# Nanobody mutations at the surface of a Roseomonas DUF2190 family protein

The surface covered by this nanobody was a patch of short strands and neighbouring loops on its target, a DUF2190 family protein from Roseomonas. It combined small nonpolar side chains with polar and charged ones.

Target sequence: MQNFVQVGEQLRFTAPRDLASGEGVIVGAYFLVSTTAVKSGQQGIGRRVGVVRQPKATGALTEMQKVYWDDTNKVVTGTATGNRLIGASTKAQASADATVEVCLSGQPV

Starting nanobody: QVQLQESGGGLVQAGGSLRLSCAVSGITLSDYFMYWYRQAPGKQRELVAIIYTSGNTGYADSAKGRFTISRDNTKNTVYLQMDNLKPEDTAVYYCNAWRGLGEYWGQGTQVTVSS

This is the structural model for those sequences.
């Protein structure tokens, strides 16, 4: 198929800020997890889909609960208001757990 | 080399206060999520407080209203102000820095609250 470019599970992107490897970021309509450290304005490669571990805001989560990216605090939260839906928690998490495993929806947010 | 060094722990009577410090070198403090954890003997390590890269804070239920996390980016130091201490707060307190795949721990400082 001549118009096929790539599978699309990972996307090239222009970093909107300095990013560490494994850091989540909003780029246009997508939430991506940078696969490498990348400087603002440089090209990175970001994971759009898959299960990723990310920092979690305080607050308990239930198994397979919808989770949102808080772009102010750069964390995953169960609070919808003001935040962008990025997928679901794959496991229940206690309120004080520092991390969450997120199955990314891979859809525009 | 990244180093996190806690200080300010000790023995205090119930109802008293302590201020813990975490001096950080080798990273820029404002680029990292900074955490305080604690671990009592025989128990799992638990989150106490977070200060996000934004400067906003979060607390475990056991710490709300009594503990305050803060940071001084010019001194590259994170603080935990602990007021109205209870014997249940007795634990080793750990400072932690996290960003992306990078995570660093301090060695811990003992806090003992006598009844």
């Amino acid at each position: 198929m001549q118009n096929f470019v790539q599978v699309g599970e990972q996307l090239r992107f222009t970093a909107p800020r300095d990013l560490a490897s494994g850091e989540g970021v909003i780029v246009g309509a997508y939430f991506l997890v940078s696969t490498t450290a990348v400087k603002s304005g440089q090209q990175g490669i970001g994971r759009r889909v898959g299960v990723v571990r990310q920092p979690k805001a305080t607050g308990a989560l239930t198994e397979m609960q919808k989770v949102y990216w808080d772009d102010t605090n750069k964390v995953v939260t169960g609070t919808a208001t003001g935040n962008r839906l990025i997928g679901a928690s794959t496991k229940a998490q206690a309120s004080a757990d520092a991390t969450v495993e997120v199955c990314l929806s891979g859809q525009p947010v | 080399q990244v180093q996190l060094q806690e200080s300010g722990g000790g023995l205090v009577q119930a109802g008293g206060s302590l201020r813990l410090s975490c001096a950080v070198s080798g990273i820029t403090l404002s680029d990292y999520f900074m955490y305080w954890y604690r671990q009592a003997p025989g128990k799992q390590r638990e989150l106490v407080a977070i200060i996000y890269t934004s400067g906003n804070t979060g607390y475990a239920d056991s710490a709300k209203g009594r503990f305050t996390i803060s940071r001084d980016n010019t001194k590259n130091t994170v603080y935990l102000q602990m007021d109205n201490l209870k014997p249940e707060d007795t634990a080793v307190y750990y400072c932690n820095a996290w960003r992306g795949l990078g995570e660093y721990w301090g060695q811990g400082t003992q806090v003992t609250v006598s009844s």

Residues are numbered sequentially along each chain, without an antibody numbering scheme, and all mutations were in the binder. The structures and outcomes below were computed rather than measured, so real binding may differ.

## Arginine 99 to leucine and leucine 101 to glycine

With these two CDR3 mutations introduced, predicted affinity fell sharply. Arg99 had formed a salt bridge with the target's Glu23, hydrogen bonded to its Asp18 backbone and rested against its Ala20. Leu101 had covered target Ser21 and Gly22, with a main-chain hydrogen bond to Ser21. The mutant could not be placed reliably. Losing the arginine's polar contacts was a plausible cause, although the two mutations were not separated.

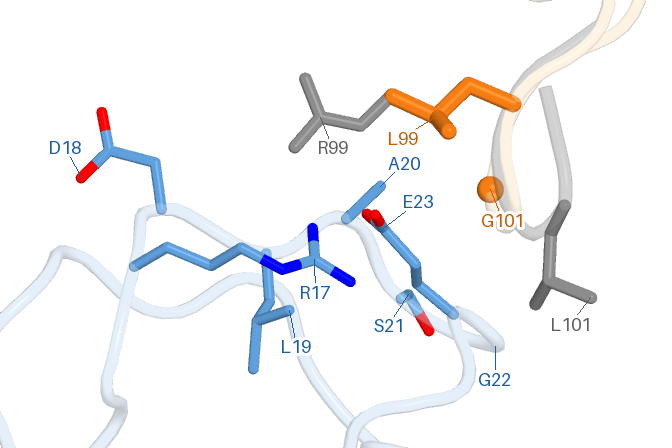
Arginine 99 to leucine and leucine 101 to glycine, overlaid on the earlier pose near target Asp18, Ser21 and Glu23, with old side chains gray, new ones orange and target residues blue. Each close-up shows one of several predicted models, with close polar atoms joined by dashes; only those that persist from model to model count as bonds in the text.

## Tyrosine 52 to phenylalanine

Judged against the current lead, still the starting design, this mutation greatly diminished predicted binding. Tyr52 in CDR2 had lain against target Asn73 and Val75, and the mutant had no dependable pose. Only a hydroxyl was removed, which suggested that it mattered, though no hydrogen bond to the target explained why.

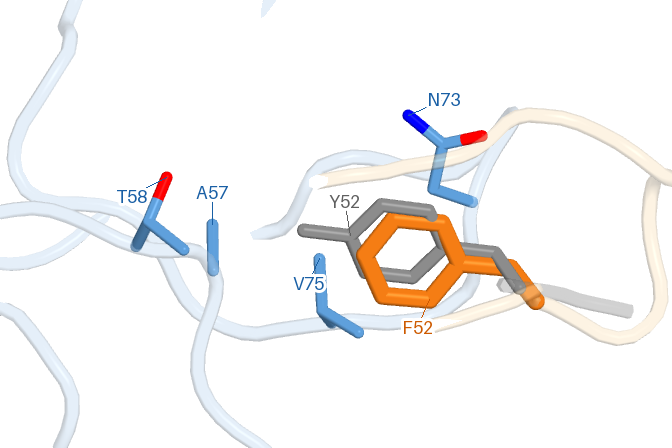
Tyrosine 52 to phenylalanine, beside target Ala57, Thr58, Asn73 and Val75.

## Tyrosine 52 to threonine and tryptophan 98 to leucine

Computed affinity after this pair was much reduced. The binder gave up the tyrosine ring against target Asn73 and Val75, and the CDR3 tryptophan against target Gln54, Pro55 and Thr99. Its position became uncertain, and the loss could not be assigned to either mutation.

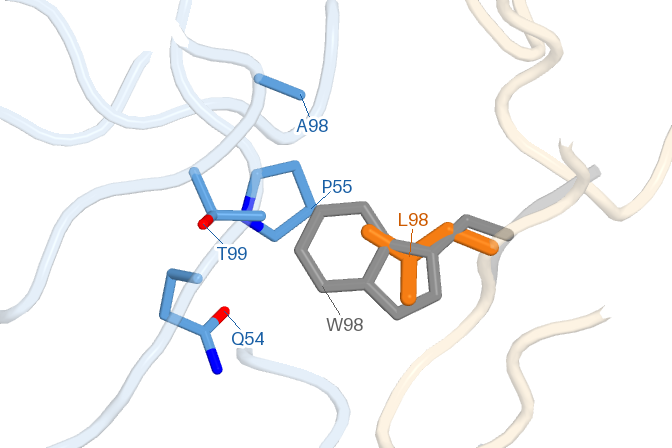
Tryptophan 98 to leucine, near target Gln54, Pro55, Ala98 and Thr99.

## Arginine 99 to tyrosine

Applied to the current lead, this mutation strongly disfavored modelled binding. It removed a positive charge lying near the target's Arg17, but also the partner for target Glu23, and no convincing pose remained. The salt bridge and the bond to the target's Asp18 backbone probably outweighed any repulsion.

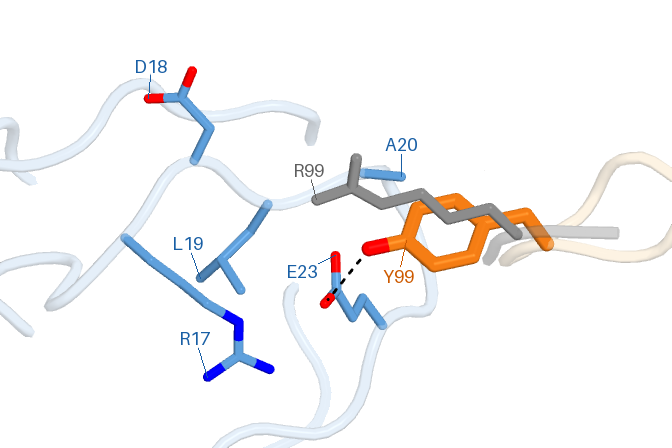
Arginine 99 to tyrosine, with target Arg17, Asp18, Ala20 and Glu23.

## Phenylalanine 33 to isoleucine, tyrosine 52 to phenylalanine and serine 54 to asparagine

When these three were introduced, the predicted verdict for binding was impairment. Phe33 in CDR1 had sat against target Pro55, Lys74 and Val75, and Ser54 in CDR2 had hydrogen bonded to target Asn73. The new contacts could not be determined with confidence. The setback was smaller than with Phe52 alone, for no evident structural reason.

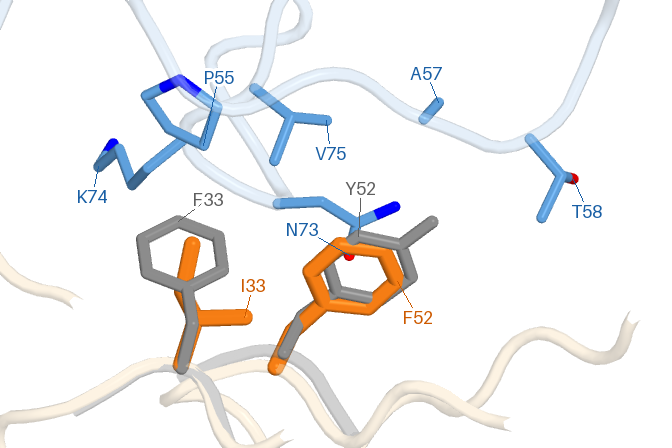
Phenylalanine 33 to isoleucine and tyrosine 52 to phenylalanine, around target Pro55, Asn73, Lys74 and Val75.

## Tyrosine 35 to phenylalanine

With phenylalanine at this CDR1 position, expected affinity fell. Both the old and the new ring lay against the target's Ala98, so the contacts did not explain the cost of removing the hydroxyl.

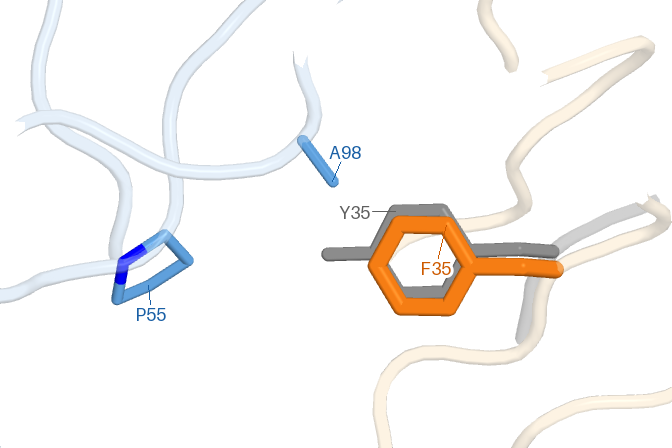
Tyrosine 35 to phenylalanine, next to target Pro55 and Ala98.

## Tyrosine 52 to phenylalanine, threonine 53 to tyrosine and glycine 100 to leucine

Compared with the current lead, this combination gave far weaker predicted binding. Thr53 in CDR2 had only grazed target Asn73 and Lys74, as had Gly100 in CDR3 the target's Ala20 to Glu23. No reliable arrangement emerged for the mutant. The bulkier residues may have crowded the interface, but Phe52 alone had already produced a large loss.

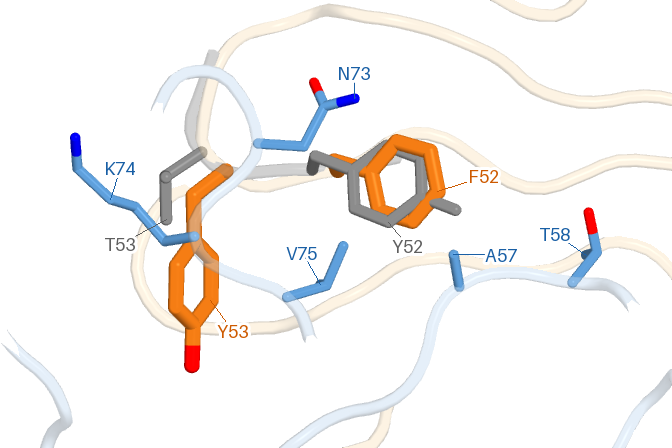
Tyrosine 52 to phenylalanine and threonine 53 to tyrosine, near target Asn73, Lys74 and Val75.

## Tyrosine 52 to aspartate

Modelled affinity after this mutation was greatly reduced. A short, charged side chain replaced the ring against target Asn73 and Val75, leaving the binder's placement in doubt. Aspartate probably covered the valine poorly and would have been costly to shield from water.

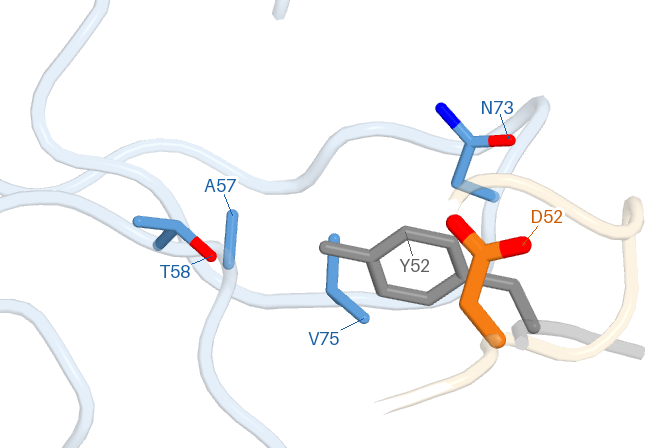
Tyrosine 52 to aspartate, with target Ala57, Thr58, Asn73 and Val75.

## Phenylalanine 33 to histidine and tyrosine 59 to aspartate

Applied to the current lead, this pair strongly favored predicted binding. His33 kept the phenylalanine's contacts with target Pro55, Lys74 and Val75, and added a hydrogen bond to the Lys74 backbone. Position 59 in CDR2 only brushed target Thr58, before and after.

Histidine offers a flat ring with polar nitrogens, which suits nonpolar side chains beside accessible backbone. That made His33 the likelier contributor, although it was not tested alone. The mutant became the current lead, carrying both mutations forward.

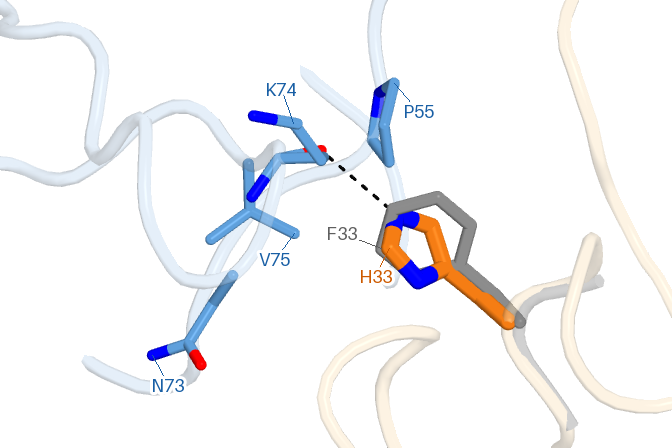
Phenylalanine 33 to histidine, beside target Pro55, Asn73, Lys74 and Val75.

## Asparagine 56 to isoleucine, aspartate 59 to glutamate and arginine 99 to isoleucine

Once these were introduced, the computed verdict was severe impairment of binding. Isoleucine side chains could reproduce neither the hydrogen bond from Asn56 in CDR2 to target Asn73 nor the polar links from Arg99 to target Asp18 and Glu23. Asp59 had made little contact. The mutant lacked a trustworthy pose, like the earlier ones without Arg99, though each mutation's share was unknown.

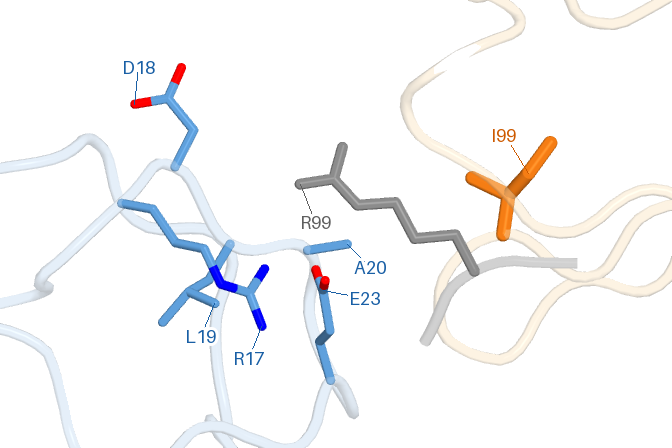
Arginine 99 to isoleucine, overlaid on the earlier pose near target Arg17, Asp18, Ala20 and Glu23.

## Tyrosine 52 to leucine

With leucine introduced here, predicted affinity dropped steeply. Tyrosine had fitted against target Asn73 and Val75, whereas the mutant found no well-defined position. Nonpolar bulk alone was apparently no substitute for a ring bearing a hydroxyl.

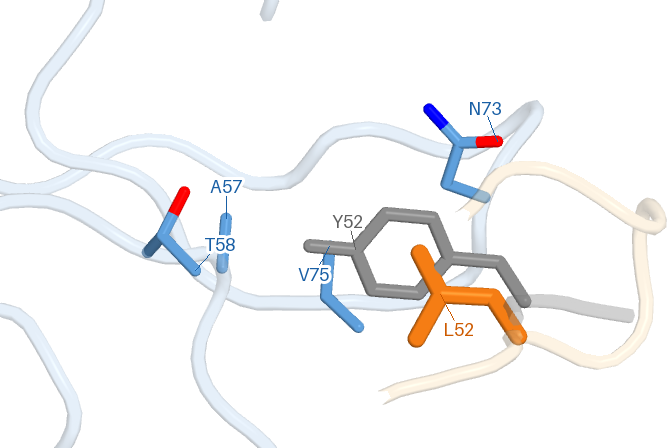
Tyrosine 52 to leucine, near target Ala57, Thr58, Asn73 and Val75.

## Glycine 58 to aspartate

Judged against the current lead, this CDR2 mutation conferred improved modelled binding. The binder's Gly58 had scarcely reached the target's Thr58. Aspartate settled against that threonine and hydrogen bonded to both its backbone and its side chain. A carboxylate can accept bonds from an amide and a hydroxyl together, which probably explained the gain.

Elsewhere, His33 gained a hydrogen bond to the target's Asn73 backbone and lost its packing against target Val75. Asp58 was carried forward in the new lead.

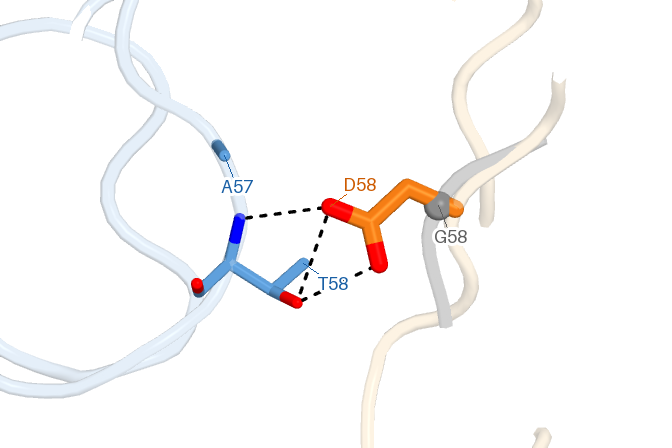
Glycine 58 to aspartate, beside target Ala57 and Thr58.

## Tyrosine 35 to leucine and aspartate 59 to serine

Expected affinity after these mutations was much reduced. In the current lead, Tyr35 lightly touched target Pro55 and Ala98, and leucine kept only the touch on Ala98. Position 59 stayed marginal to target Thr58. These small differences hardly explained so large a loss, but His33 also lost its bond to the target's Asn73 backbone, suggesting an indirect effect.

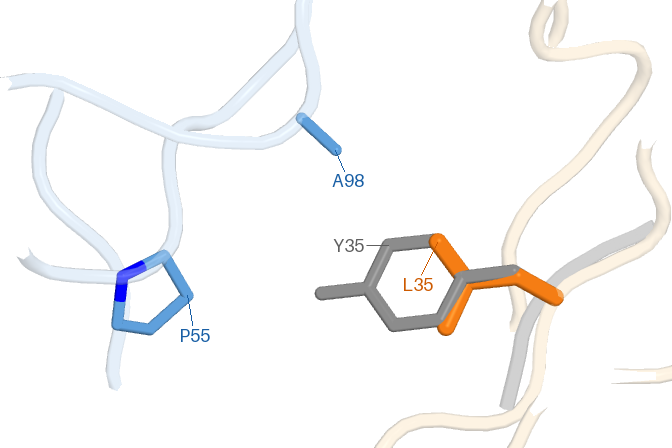
Tyrosine 35 to leucine, with target Pro55 and Ala98.

## Threonine 53 to isoleucine

Made in the current lead, this mutation disfavored predicted binding. Thr53 had skimmed target Asn73 and Lys74, while isoleucine made no persistent contact. His33 regained its packing against target Val75 but lost the bond to the Asn73 backbone, and Arg99 came close to the like-charged target Arg17. Threonine may therefore have helped to seat the binder.

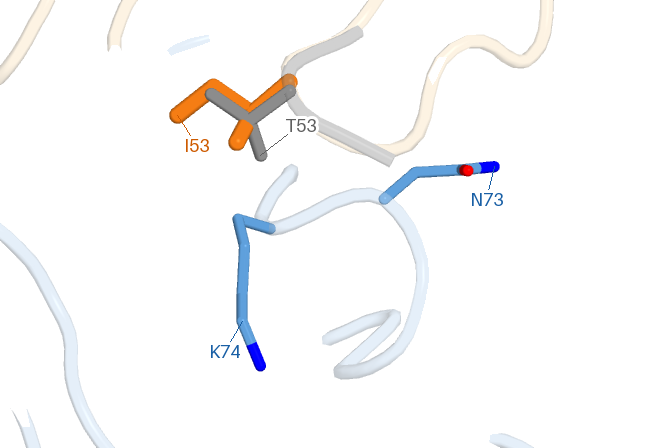
Threonine 53 to isoleucine, near target Asn73 and Lys74.

## Leucine 29 to serine, aspartate 59 to glycine and tryptophan 98 to glycine

When these three were introduced, the predicted verdict for binding was improvement. Position 29 in CDR1 had no lasting target contact in either form, and position 59 still only brushed target Thr58. Gly98 gave up the tryptophan's contacts with target Gln54, Pro55 and Thr99, while Asn56 gained packing against target Asn73.

The contacts did not readily explain the gain, and no single mutation could be credited. Trp98 was evidently dispensable in this setting. All three mutations passed into the new lead.

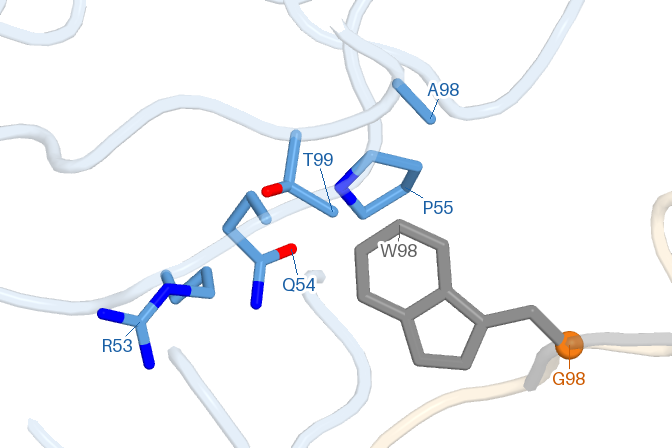
Tryptophan 98 to glycine, with target Gln54, Pro55, Ala98 and Thr99.

## Tyrosine 52 to arginine and asparagine 56 to leucine

With this pair introduced, computed affinity fell. Arg52 kept contact with target Val75 and hydrogen bonded to the target's Lys56 backbone, but no longer lay against its Asn73. Leu56 still touched that asparagine without bonding to it, and His33 lost its bond to the same residue's backbone. Ser54 gained packing there, which apparently did not repay the lost polar contacts. Neither mutation was kept.

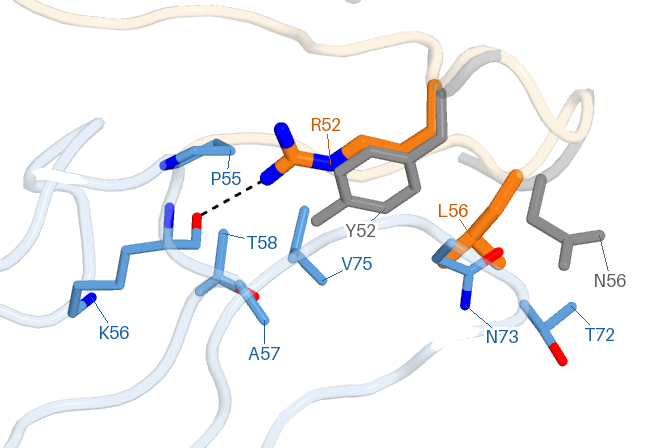
Tyrosine 52 to arginine and asparagine 56 to leucine, among target Lys56, Thr72, Asn73 and Val75.

## The final design

The best design overall combined leucine 29 to serine, phenylalanine 33 to histidine, glycine 58 to aspartate, tyrosine 59 to glycine and tryptophan 98 to glycine. It was predicted to bind far better than the starting nanobody, and its interface was modelled with confidence.

Final sequence: QVQLQESGGGLVQAGGSLRLSCAVSGITSSDYHMYWYRQAPGKQRELVAIIYTSGNTDGADSAKGRFTISRDNTKNTVYLQMDNLKPEDTAVYYCNAGRGLGEYWGQGTQVTVSS

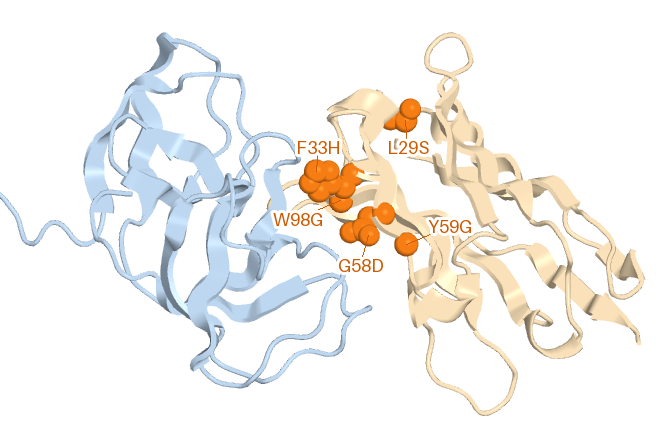
The whole final complex, with the target pale blue, the binder pale orange and the side chains that differ from the start as orange spheres.

## What this target wanted from a binder

The predictions favored polar side chains that both packed and hydrogen bonded, often to the target's backbone. The binder's His33 lay against target Pro55 and Lys74 and bonded to the backbone of Asn73 and Lys74. Asp58 supplied a short acceptor for target Thr58, and Arg99 a long, positive side chain for target Glu23 and the Asp18 backbone.

Tyr52 covered target Asn73 and Val75, while the small polar Ser54 and Asn56 bonded to that asparagine. Leucines completed the interface, with framework Leu47 against target Ala96 and Leu101 along target Ser21 and Gly22. Binder positions 47, 54, 56 and 101 were never varied alone, so their preferences were less certain.

The predictions disfavored every mutant that replaced Tyr52, Arg99, Tyr35 or Thr53, even though the last two made only modest contact. Swapping polar groups for purely nonpolar ones at these positions was the main thing to avoid, down to the loss of a single tyrosine hydroxyl. Large side chains at binder positions 29, 59 and 98 appeared unnecessary.